Biochemist: The target is an N-acetyltransferase from a Flavobacteriales bacterium: MKRGIAVILRPVMSRKANARTADLNELPLIDEEESRQFVLVIGGHRVRMEYDRTPDRIFLTHLLVPPAVEGEGVSEALTEKVLAWVESRGMKLVPYCPFVKTYLRRHTAWQRLLVKGVQI

The starting design is a 72-residue minibinder: QHANFTPEERELKDKYGVRFAIFLAMNGVKDPEKYQNLFYAAVKEMVKKAKTEKERFKLWNEFEKEMKKIIQ

A model of the two together, with the target as the first chain:
Amino acid sequence: MKRGIAVILRPVMSRKANARTADLNELPLIDEEESRQFVLVIGGHRVRMEYDRTPDRIFLTHLLVPPAVEGEGVSEALTEKVLAWVESRGMKLVPYCPFVKTYLRRHTAWQRLLVKGVQI
Amino acid sequence: QHANFTPEERELKDKYGVRFAIFLAMNGVKDPEKYQNLFYAAVKEMVKKAKTEKERFKLWNEFEKEMKKIIQ
């Protein structure tokens, strides 16, 4: 039984009707290769992380958050999903995006994904 | 010497400047300023010929392909 289904079936209106639209952990990460960006869709809004890549390295360049969903943990959720994706591909990353740099400073275990010699 | 840029052209120059720097590094370019005028021309072409971000990115991909042929 998927955890997302169980969460969706709970009466969200009883606890989070005014604060949350979805369980971010259950949302799929979309890799839009044609546009070289990752996308997280939240209530019809597209939170995007632009990248450039080679087969073994990915450069995370910009994070774009629509105002409608700003400040709801969406940047952190997208970043965490992207880091997991990078690891699952056996890739290393270079964070040009300031948010990702800050995230890695706070979540130091993820620094294992940095290209050797990259400072943050 | 820098070419004159409209505000829209400057915005794209700044955004795509990061992408171009990464592209040149990935292709082993040691003297990136050698290609600066080609980059500026590509930015101006994107503003002139494309109306959506998707169309601009498509032109950028074509520019990268042509640049790979030029880089020796």

What does the site look like?

Structural biologist: It lies mostly on the target's strands, which carry charged R36, R48, E50 and D52 alongside Y51, T54, F59, T61, H62 and L64. A helix adds E34 and S35, and a loop adds Y96. All structures and binding changes here are computed by a model, not measured.

Biochemist: The first step is I22→V, in the binder's first helix. What happens?

Structural biologist: It is predicted to boost binding greatly and becomes the running best. The starting design cannot be placed reliably on the target, whereas V22 settles against target D52, F59 and Y96. Valine is isoleucine shortened by one carbon, so it may fit more easily in this version of the binder.

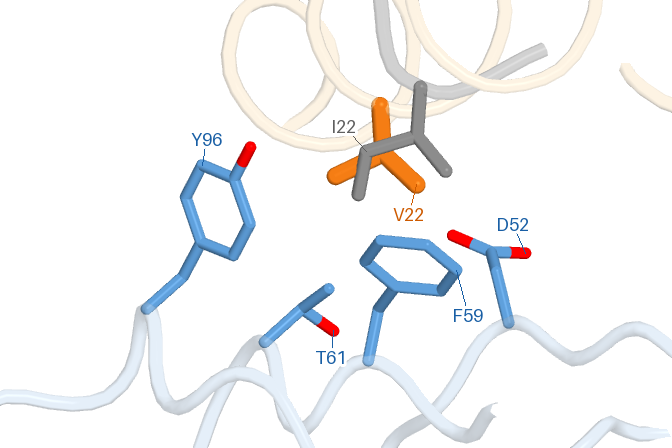
Binder I22→V, with the old side chain gray, the new one orange, and target D52, F59, T61 and Y96 blue. Each close-up shows one of several predicted models, with close polar atoms joined by dashes; only those that persist from model to model count as bonds in the text.

Biochemist: What about V22→K at the same position?

Structural biologist: That scores far below the running best. The model no longer finds a convincing way to dock the binder. Valine rests against two target rings, F59 and Y96, and a long, charged lysine probably suits that space poorly, even with acidic D52 nearby. V22 stays.

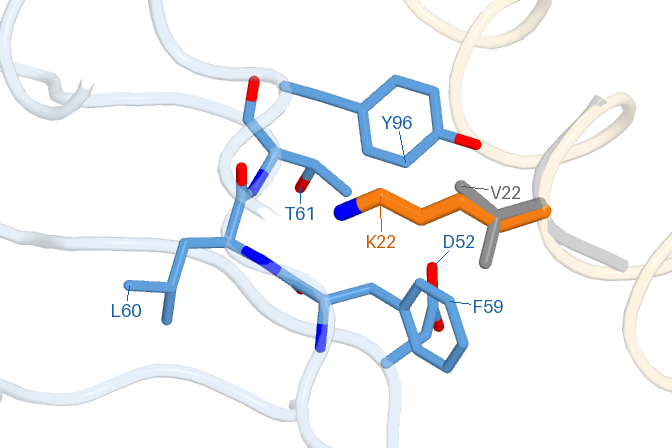
Binder V22→K, overlaid on the earlier pose, with target D52, F59, T61 and Y96.

Biochemist: How do K15→R, V18→T and R19→K fare together, all in the first helix?

Structural biologist: They are predicted to diminish binding sharply, and none is kept. Beforehand, binder K15 pairs with target E50, V18 nestles against T61, H62 and Y96, and R19 pairs with E50 and D52. Afterward the binder's placement is uncertain. Threonine's hydroxyl may be unwelcome in a packed spot, but no single swap can take the blame.

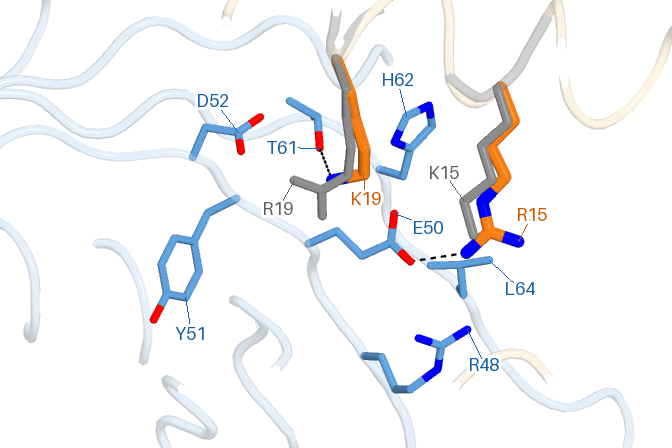
Binder R19→K and K15→R, with target R48, E50, D52 and H62.

Biochemist: And R19→N alone?

Structural biologist: By the model, it is far less likely to bind, so R19 stays. Arginine forms salt bridges with target E50 and D52 and a hydrogen bond to the Y51 backbone. With asparagine, no dependable complex emerges, presumably because a short, neutral side chain lacks the reach and charge to engage those acids.

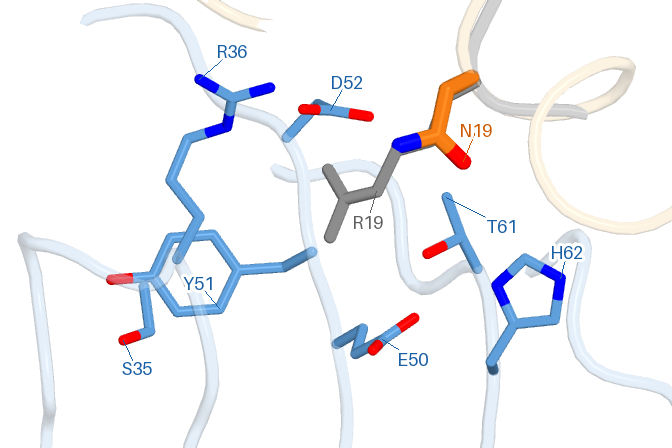
Binder R19→N, superimposed on the earlier pose, with target R36, E50, Y51 and D52.

Biochemist: What comes of K15→Y, A42→F and F57→L, one swap in each helix?

Structural biologist: The trio scores below the running best and is dropped. Binder Y15 trades lysine's salt bridge with target E50 for a hydrogen bond and adds a backbone hydrogen bond to H62. Position 42 has no lasting contact either way, while L57 loses phenylalanine's packing against target S35 and R36. Elsewhere, binder M26 gains contact with target D52, but polar links to target Y51, R48 and R36 disappear. The third helix may lose its grip, though the effects are entangled.

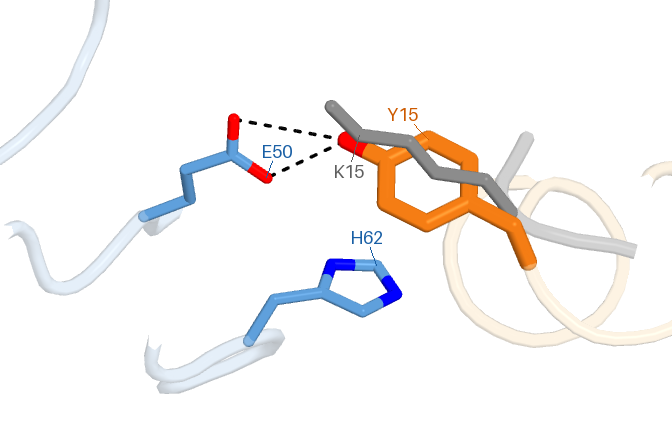
Binder K15→Y, with target E50 and H62.

Biochemist: Farther along the first helix, what does M26→E do?

Structural biologist: It is predicted to diminish binding severely, and M26 is retained. Methionine lies against target T54 and F59, while the glutamate variant has no well-defined position on the target. A carboxylate is costly to pull out of water, and target D52 may also repel it.

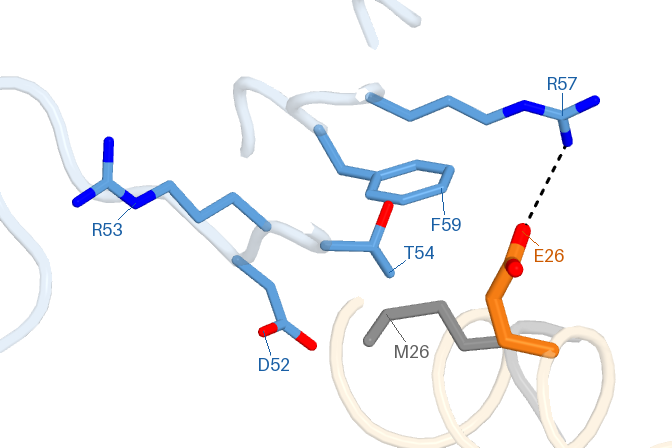
Binder M26→E, with target D52, T54, R57 and F59.

Biochemist: How does K15→R do by itself?

Structural biologist: It scores below the running best, which keeps K15. Arginine touches target H62 and L64, but loses the salt bridge with E50 and brings its charge close to R48. Binder V18 also loses contact with target H62. Repulsion from R48 could explain why this conservative swap costs something.

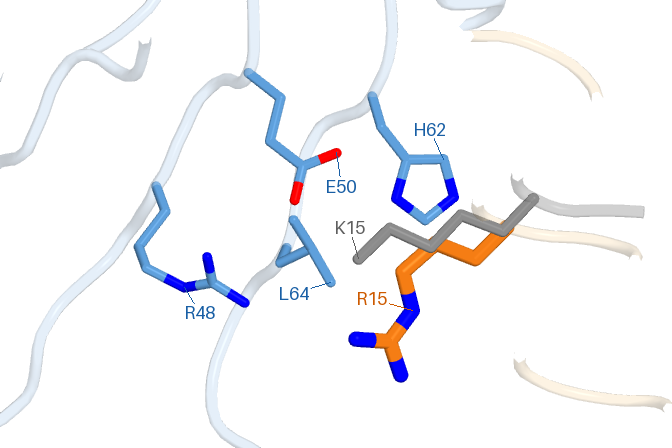
Binder K15→R, with target R48, E50, H62 and L64.

Biochemist: And K15→H?

Structural biologist: This one scores far above the running best and replaces it. Binder H15 hydrogen-bonds to target E50 in place of the salt bridge, keeps the packing against H62, and adds both a backbone hydrogen bond to H62 and contact with L64. A compact, mostly neutral ring seems to combine polar bonding with close packing, without bringing a full charge toward target R48.

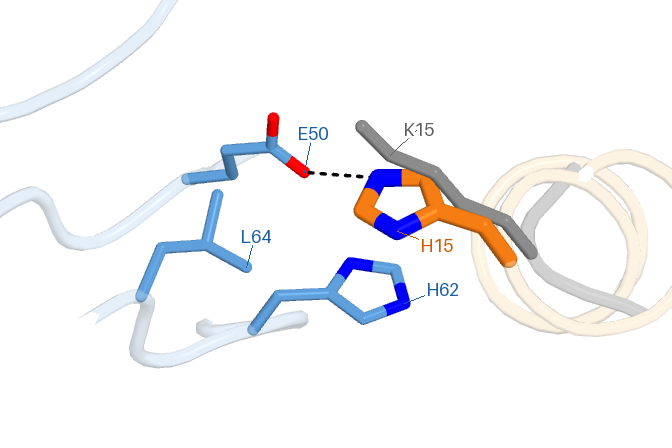
Binder K15→H, with target E50, H62 and L64.

Biochemist: What does histidine do in the third helix, as F57→H?

Structural biologist: There it makes the design less likely to bind, by the model, so F57 stays. Phenylalanine covers target S35 and R36, whereas histidine keeps only S35. Binder E53 picks up contacts with target Q37, R46 and R48, apparently without compensating. The larger, nonpolar ring probably lies better along R36.

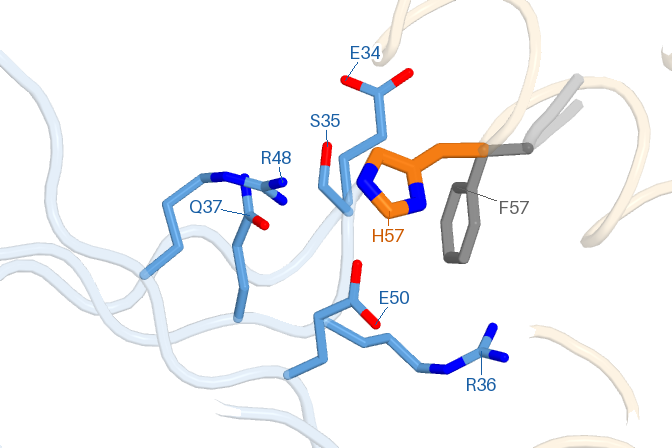
Binder F57→H, with target S35, R36, Q37 and R48.

Biochemist: One turn along that helix, how does N61→D compare?

Structural biologist: It scores about level with the running best and is not adopted. A hydrogen bond to target R36 becomes a salt bridge, but binder E53 loses its own salt bridge with target R48. The gain and loss may cancel.

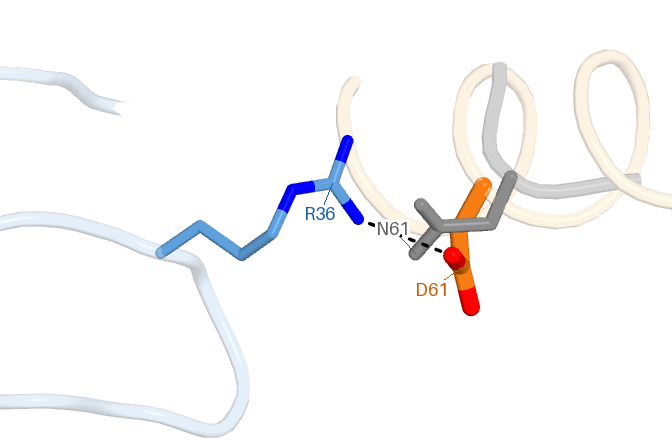
Binder N61→D, with target R36.

Biochemist: Back in the first helix, what about H15→N?

Structural biologist: The swap is predicted to diminish binding greatly, so H15 remains. Asparagine still touches and hydrogen-bonds to target H62, but loses E50 and L64, and binder V18 slips away from H62. Hydrogen-bonding ability alone seems insufficient here, and the ring's reach and shape probably matter too.

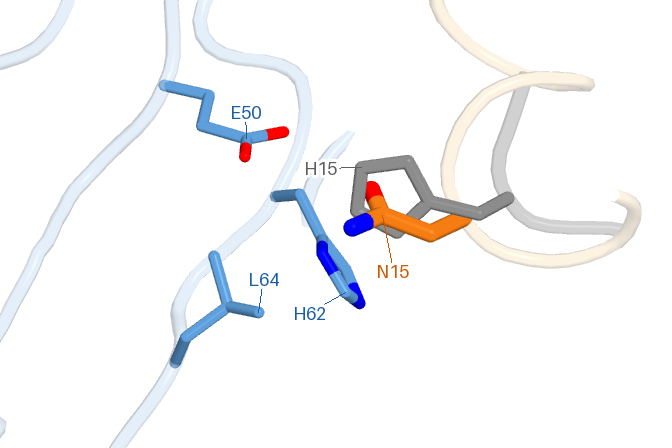
Binder H15→N, with target E50, H62 and L64.

Biochemist: How does R19→L turn out?

Structural biologist: It scores far below the running best and is discarded. Leucine cannot replace arginine's salt bridges to target E50 and D52 or its hydrogen bond to Y51, and the model cannot settle on a bound arrangement. With both a polar and a nonpolar neutral residue faring badly, positive charge looks important here.

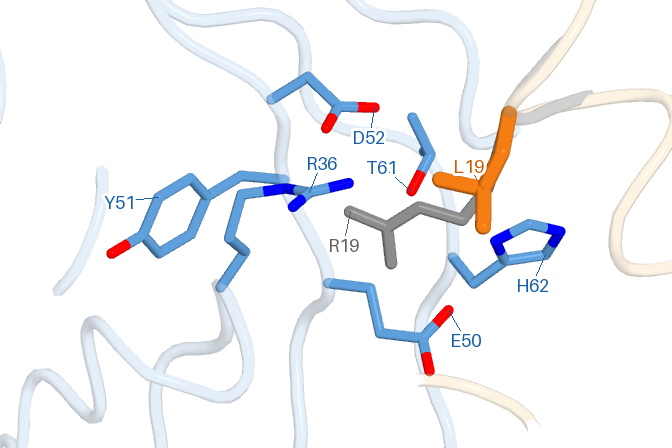
Binder R19→L, overlaid on the earlier pose, with target R36, E50, Y51 and D52.

Biochemist: The next step combines R19→K and M26→I in the first helix with N61→L in the third. What is the result?

Structural biologist: Together they are predicted to boost binding, and all three enter the running best. Binder K19 keeps the salt bridge to target D52 and gains a hydrogen bond to T61, giving up E50 and Y51 but no longer sitting close to positive R36. Binder I26 meets target T54 and F59, where methionine in the preceding design meets only F59. Binder L61 loses the hydrogen bond to target R36 and just grazes it and E34. Less repulsion or better packing could be responsible, but no swap is isolated.

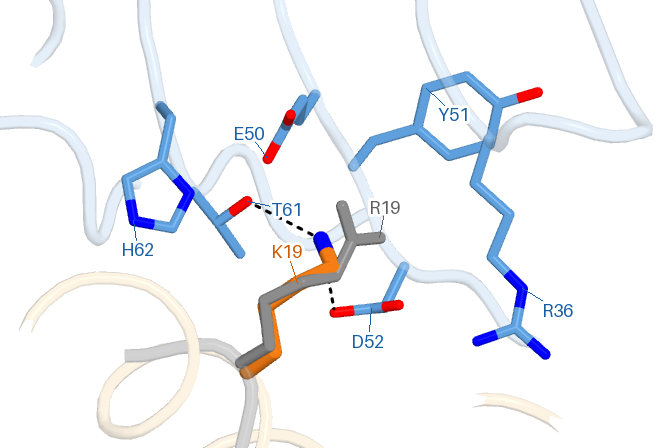
Binder R19→K, with target R36, E50, D52 and T61.

Biochemist: From there, what does L61→M do?

Structural biologist: Predicted binding is essentially unchanged, and L61 stays. Both side chains only brush target E34 and R36, which suggests a tolerant position at the rim of the interface.

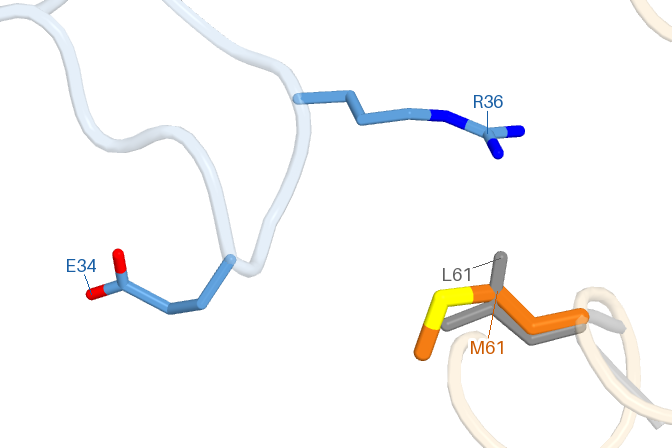
Binder L61→M, with target E34 and R36.

Biochemist: And V22→M, in the first helix?

Structural biologist: The model makes that variant far less likely to bind, so V22 is kept. Methionine still contacts target D52 and F59 but loses Y96, while binder K19 and E53 gain packing against target E50 and R48, respectively. Being hydrophobic is apparently not enough, and a long, flexible chain may fill this space less well than a branched one.

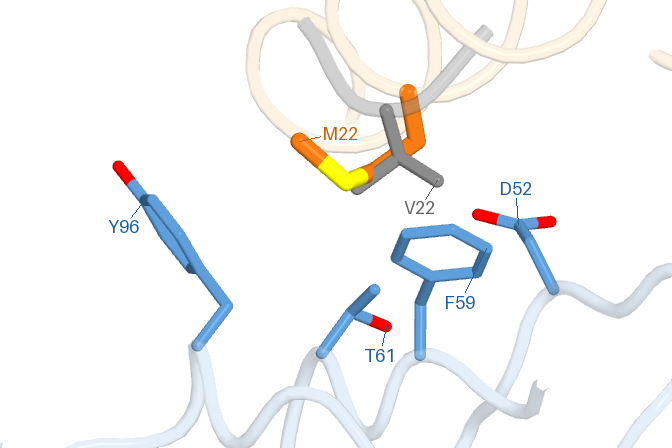
Binder V22→M, with target D52, F59, T61 and Y96.

Biochemist: What happens with E53→D in the third helix?

Structural biologist: The two designs score about the same, and the running best keeps E53. Aspartate is one carbon shorter yet makes the same salt bridge with target R48, so either length appears to serve.

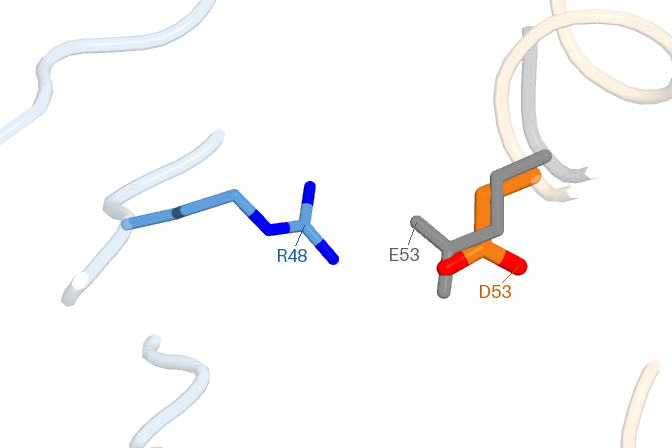
Binder E53→D, with target R48.

Biochemist: How about A42→F alone, in the second helix?

Structural biologist: It leaves predicted binding about where it is, and A42 stays. Neither residue makes a consistent contact with the target, although binder K19 gains a hydrogen bond to the target's Y51 backbone. This hints that the earlier trio containing A42→F suffers from its other swaps, though the surrounding sequence differs.

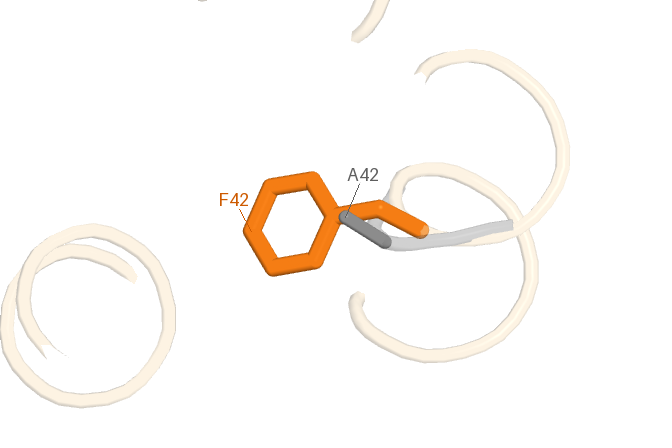
Binder A42→F, with no target residue near enough to be drawn.

Biochemist: And V22→I, restoring the starting residue?

Structural biologist: It scores on a par with the running best, which retains V22. Isoleucine now sits against target D52, F59 and Y96 just as valine does, and binder K19 gains contact with target E50. Valine's large early advantage therefore seems to depend on the rest of the binder. The intervening swaps may make room for the extra carbon, but the contacts do not show how.

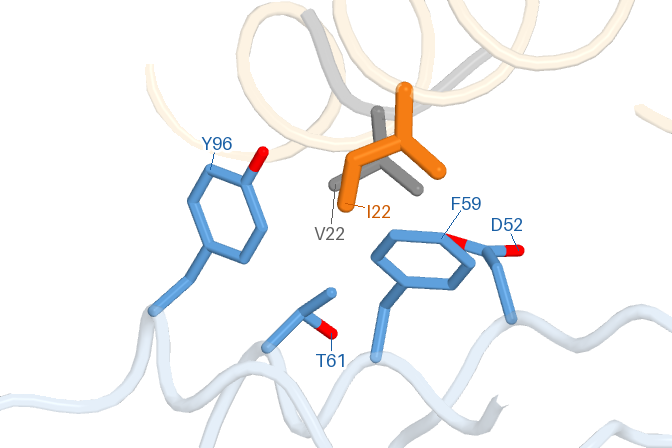
Binder V22→I, with target D52, F59, T61 and Y96.

Biochemist: Which design comes out best overall?

Structural biologist: The one carrying K15→H, R19→K, I22→V, M26→I and N61→L. It scores far above the start and has a confidently predicted interface. Its sequence is: QHANFTPEERELKDHYGVKFAVFLAINGVKDPEKYQNLFYAAVKEMVKKAKTEKERFKLWLEFEKEMKKIIQ

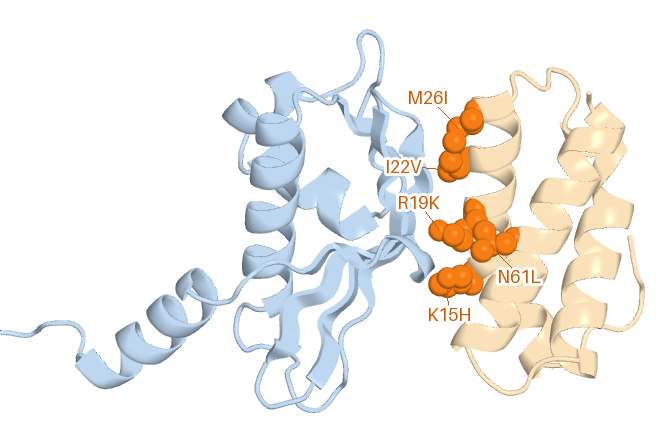
The whole final complex, with the target pale blue, the binder pale orange, and side chains that differ from the start as orange spheres.

Biochemist: So what does this target want from a binder?

Structural biologist: The predictions favor an interface carried mainly by the first helix. They favor histidine at 15 against target E50, H62 and L64, and a positive side chain at 19 to pair with D52. They also favor nonpolar packing, with a branched residue at 22 against target F59 and Y96, most dependably valine, and isoleucine or methionine at 26 beside F59. Binder V18 rests against target T61, H62 and Y96, though it is never varied alone.

On the third helix, the model prefers phenylalanine at 57 over target S35 and R36, and accepts either acid at 53 opposite R48. Binder E64 also pairs with target R36, close to the like charge of D52, but is untested. Positions 42 and 61 look tolerant.

The swaps to avoid, by these predictions, are arginine or asparagine at 15, neutral residues at 19, lysine or methionine at 22, glutamate at 26, and histidine at 57.